Engineer: The target is bacterial 5-hydroxyisourate hydrolase: MSLSTHVLDSARGRPAAGVPVRLESRKQDGWVPVAEATTDDDGRVREFVTDGPPEGVHRLVFDTETYFAGTRAFYPEVVVTFQITDAAEHHHVPLLLSPFAYSTYRGS

The starting binder is a nanobody, numbered sequentially along its chain: QLQLVESGGGLVQAGGSMRLSCAASGSSSSIYHGWHRQAPGKQRELVAAIINGQILYDDSVKGRFTISRDNTKNTVYLQMNSLKVEDTAVYYCARVIPSPDPRFYWGQGTQVTVSS

Analyst: All structures and binding effects here come from computational prediction, not laboratory measurement.

Engineer: What does P102G in the binder's CDR3 do?

Analyst: Predicted binding is weaker, so the starting design remains our template. Proline rests against target H6, L8 and P94, and its backbone hydrogen-bonds to H6. The glycine variant cannot be placed reliably, perhaps because it loses both the ring's nonpolar surface and its stiffness.

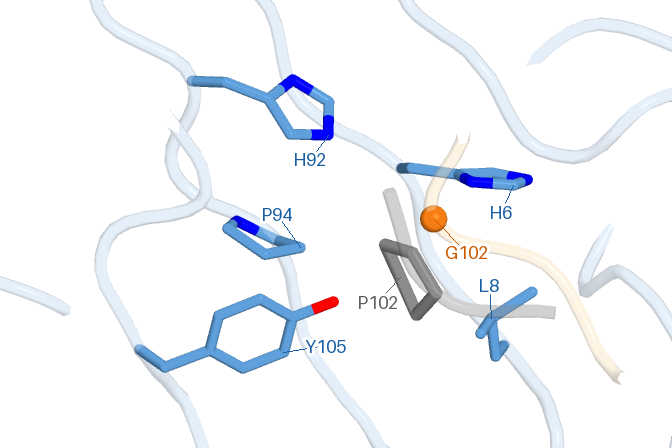
P102G near target H6, L8 and P94, with the old side chain gray, the new one orange and target residues blue. In every panel, a dashed line is a polar contact in that particular model; only those that persist from model to model count as bonds in the text.

Engineer: And V96W, also in CDR3?

Analyst: It is far inferior by the score. Valine meets target L8 and L96, whereas tryptophan yields no dependable binding geometry. The space beside those leucines is probably too small for it.

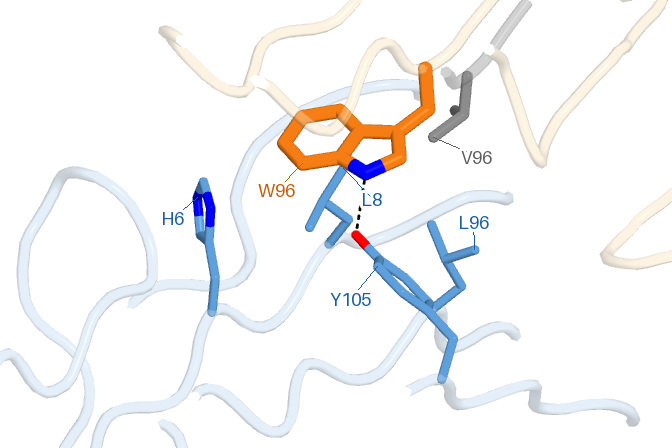
V96W beside target L8 and L96.

Engineer: How does F104L in that loop fare?

Analyst: The modelled interface deteriorates sharply. Phenylalanine lies across target L8, D9, S10, G13 and R14, and with leucine the binder's placement becomes uncertain. This patch seems to need a broad, flat ring.

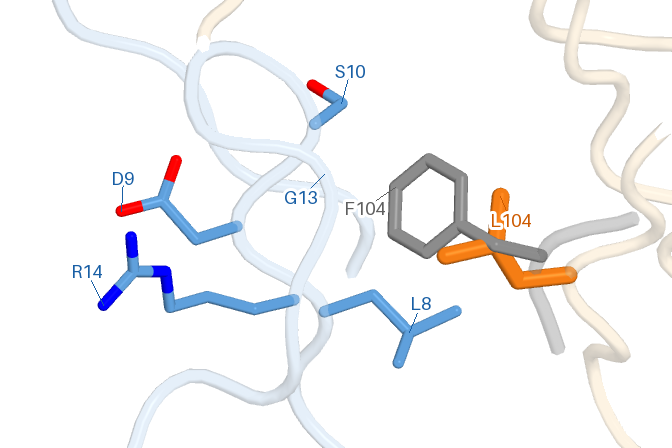
F104L with target L8, D9, S10, G13 and R14.

Engineer: What about I31L in CDR1 together with S99F in CDR3?

Analyst: Predicted binding is about the same, and neither is kept. Leucine preserves isoleucine's contacts with target L96 and Y105. Phenylalanine leans on target Y105 and G107, where serine only grazed the surface. However, binder N52 and P100 lose hydrogen bonds to target S103 and S108, and binder D101 stops packing against target H6, possibly cancelling any gain.

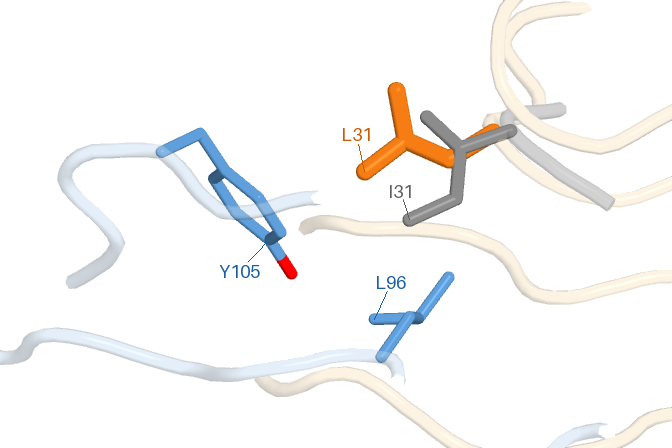
I31L beside target L96 and Y105.

Engineer: What happens with P100E in CDR3?

Analyst: This variant is superior by the score and becomes the template. The position trades a backbone hydrogen bond with target S108 for one with target H92. Binder S99 takes over from P98 in bonding to target Y105, while binder D101 loses contact with target H6. Glutamate shows no salt bridge, so the benefit may come from the loop resettling.

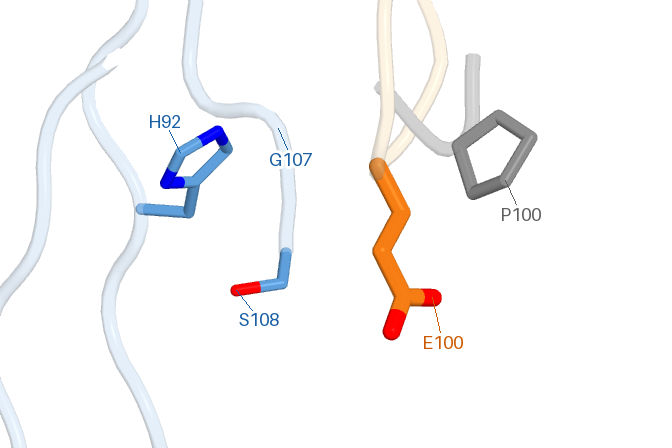
P100E near target H92, G107 and S108.

Engineer: And I51M in CDR2?

Analyst: The modelled interface improves, and M51 joins the template. Isoleucine only skims the target, while methionine settles against target L96, A101 and Y102. Its longer, flexible side chain plausibly reaches this largely nonpolar patch more easily.

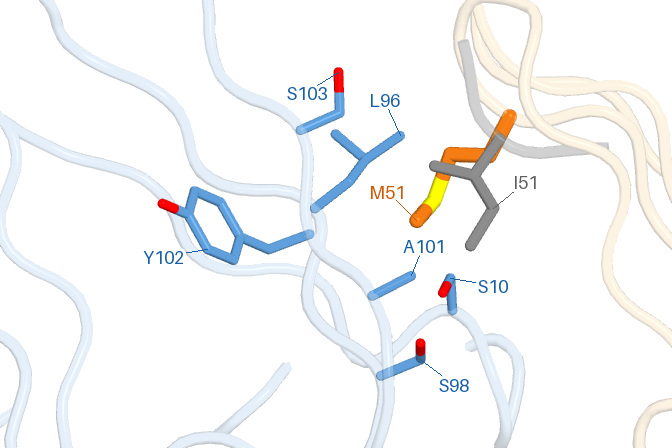
I51M with target L96, A101 and Y102.

Engineer: What does I31T do in CDR1?

Analyst: It weakens predicted binding, so I31 stays. Isoleucine covers target L96 and Y105, but threonine hardly reaches L96, and binder P102 also loses target P94. A smaller, polar side chain appears poorly suited to this hydrophobic surface.

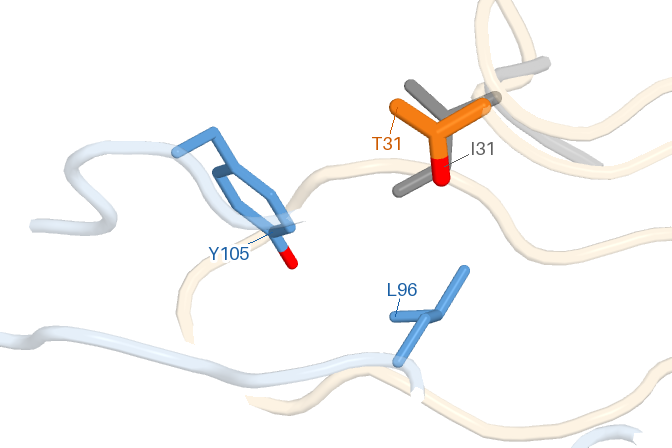
I31T beside target L96 and Y105.

Engineer: How about D101Y in CDR3?

Analyst: The score is essentially level, and the template keeps aspartate. In the current template, it hydrogen-bonds to target H6 and forms a salt bridge with target R44. Tyrosine simply lies against R44, and that packing may compensate for the lost polar interactions.

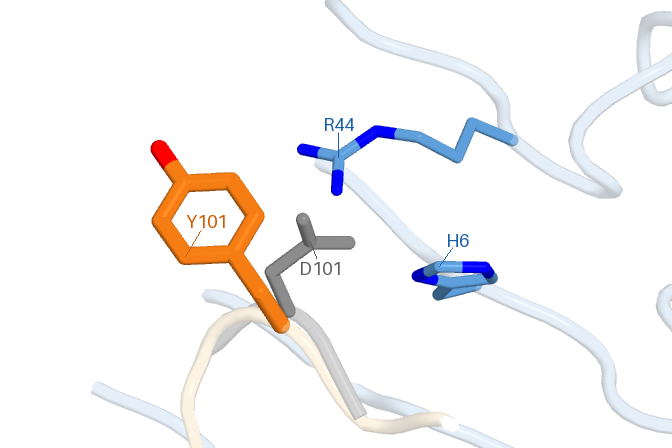
D101Y near target H6 and R44.

Engineer: What follows from pairing Y32F and H33E in CDR1?

Analyst: Predicted binding is stronger, and both enter the template. Phenylalanine retains the ring's contacts with target S10 and L96 but gives up tyrosine's hydrogen bond to the S10 backbone. Binder framework residue H36 now bonds to that backbone. Position 33 has no consistent target contact before or after. Since the substitutions arrive together, neither can be credited alone.

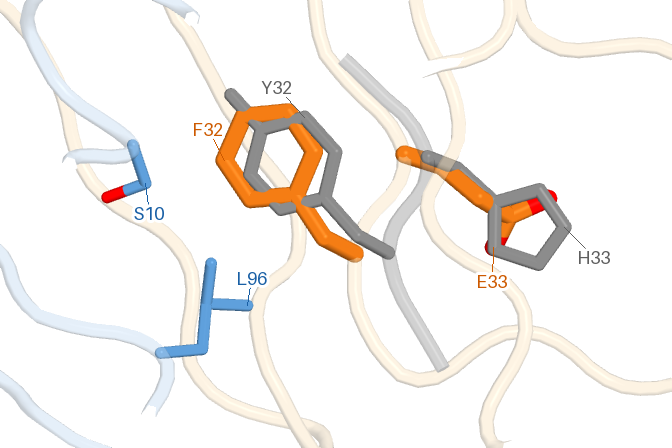
Y32F and H33E with target S10 and L96.

Engineer: And N52G in CDR2 with E100D in CDR3?

Analyst: Predicted binding hardly moves, so the template stands. Glycine gives up most of asparagine's contact with target S103. Binder E100 only brushes the target in this template, whereas aspartate makes a backbone hydrogen bond to target H92 and touches S108. The loss and gain may balance.

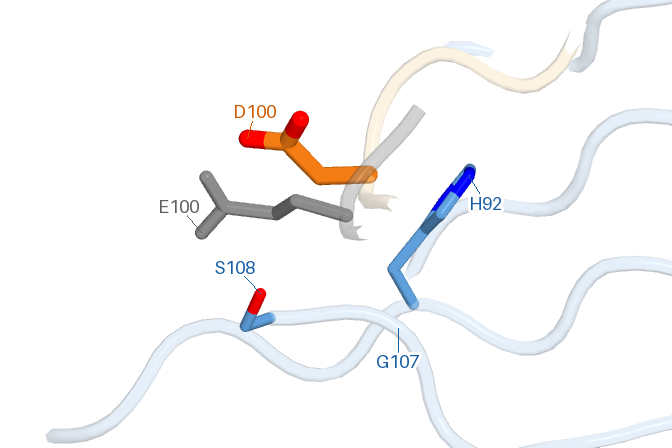
E100D near target H92, G107 and S108.

Engineer: What about N52Y alone?

Analyst: That variant is inferior by the score and is set aside. Both asparagine and tyrosine sit against target S103, so the contacts do not explain the decline.

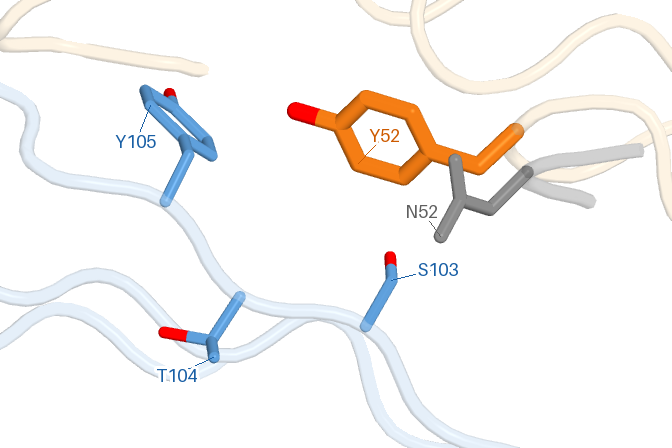
N52Y beside target S103, T104 and Y105.

Engineer: How does R103H in CDR3 compare?

Analyst: The modelled interface is effectively unchanged, and arginine stays. Either side chain makes only glancing contact with target L8, suggesting that this position contributes little directly.

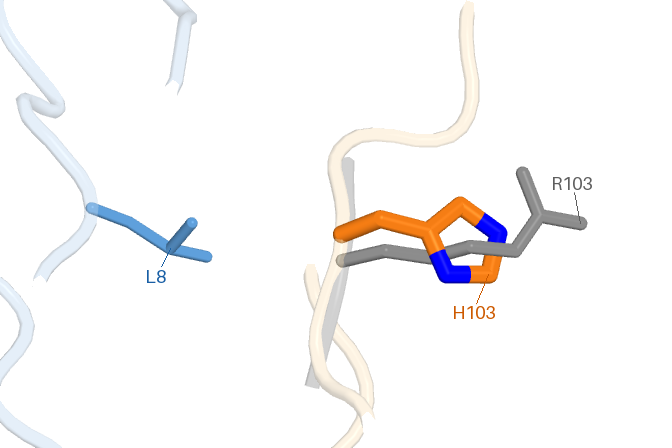
R103H near target L8.

Engineer: What does V96F do in the same loop?

Analyst: Predicted binding is much weaker. The template's valine nestles against target L8, while phenylalanine leaves no trustworthy docking arrangement. Together with the tryptophan result, this suggests there is too little room for an aromatic ring.

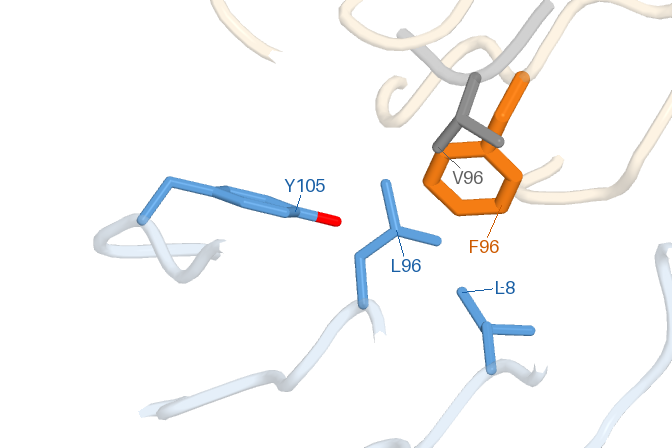
V96F with target L8, L96 and Y105.

Engineer: And F32H in CDR1 combined with N52Q in CDR2?

Analyst: The modelled interface deteriorates, so neither is adopted. Histidine keeps phenylalanine's contact with target L96 but loses S10. Glutamine still touches target S103 and adds a hydrogen bond to it, and binder M51 now reaches it too. A more polar ring at 32 might outweigh those gains, but the two effects cannot be separated.

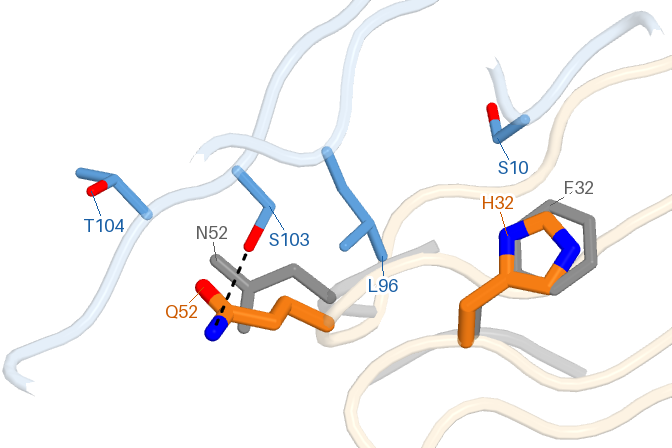
F32H and N52Q with target S10, L96 and S103.

Engineer: How does F104L behave on the present template?

Analyst: It is far inferior by the score here too. Of phenylalanine's contacts with target L8, D9, S10, G13 and R14, leucine retains only G13. Binder D101 gains a hydrogen bond to target H92, apparently too little to replace the ring's coverage.

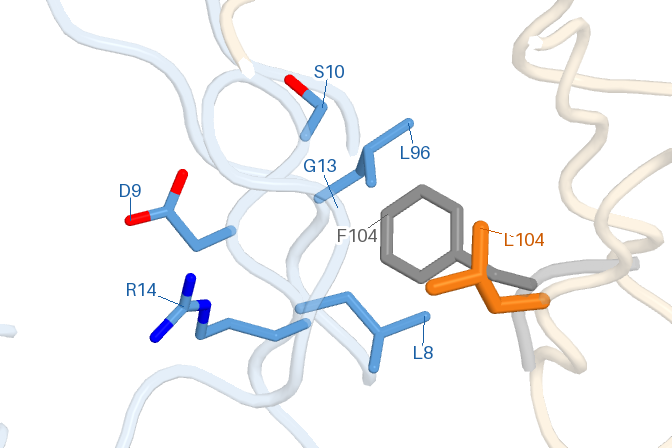
F104L beside target L8, D9, S10, G13 and R14.

Engineer: What happens with F32T in CDR1?

Analyst: Predicted binding weakens, and F32 stays. Threonine scarcely reaches target S10 and L96, both of which phenylalanine covers, and binder H36 loses its bond to the S10 backbone. Binder V96 gains contact with target L96, and binder D101 bonds to target H92, but the missing ring seems to matter more.

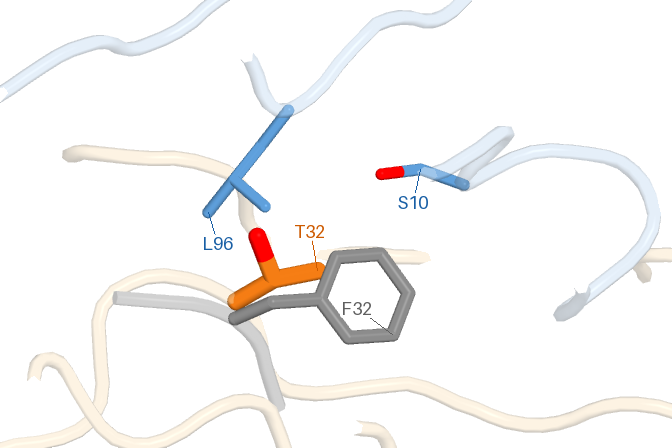
F32T near target S10 and L96.

Engineer: Which design is best overall?

Analyst: The template carrying Y32F, H33E, I51M and P100E is far superior to the start by the score, and its interface is predicted with moderate confidence. Its sequence is: QLQLVESGGGLVQAGGSMRLSCAASGSSSSIFEGWHRQAPGKQRELVAAIMNGQILYDDSVKGRFTISRDNTKNTVYLQMNSLKVEDTAVYYCARVIPSEDPRFYWGQGTQVTVSS

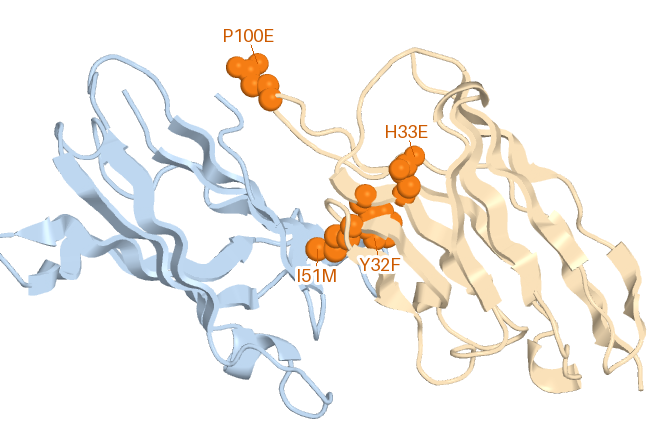
The final complex, with the target pale blue, the binder pale orange and side chains that differ from the start as orange spheres.

Engineer: What does this target want from a binder?

Analyst: The predictions favor well-fitted nonpolar contacts around target L8, S10 and L96. On the binder, that means phenylalanine at 104 and 32, compact valine at 96, proline at 102, an aliphatic residue such as isoleucine at 31, and methionine at 51 reaching toward target A101 and Y102.

Polar contacts accompany this core. Binder H36 and S99 hydrogen-bond to target S10 and Y105, while binder D59 and D101 pair with target R72 and R44, although tyrosine is tolerated at 101. Glutamate is favored over proline at binder position 100, and 103 accepts histidine.

The predictions argue against aromatic bulk at binder position 96 and leucine at 104 most strongly, and also against glycine at 102, threonine at 31 or 32, and tyrosine at 52.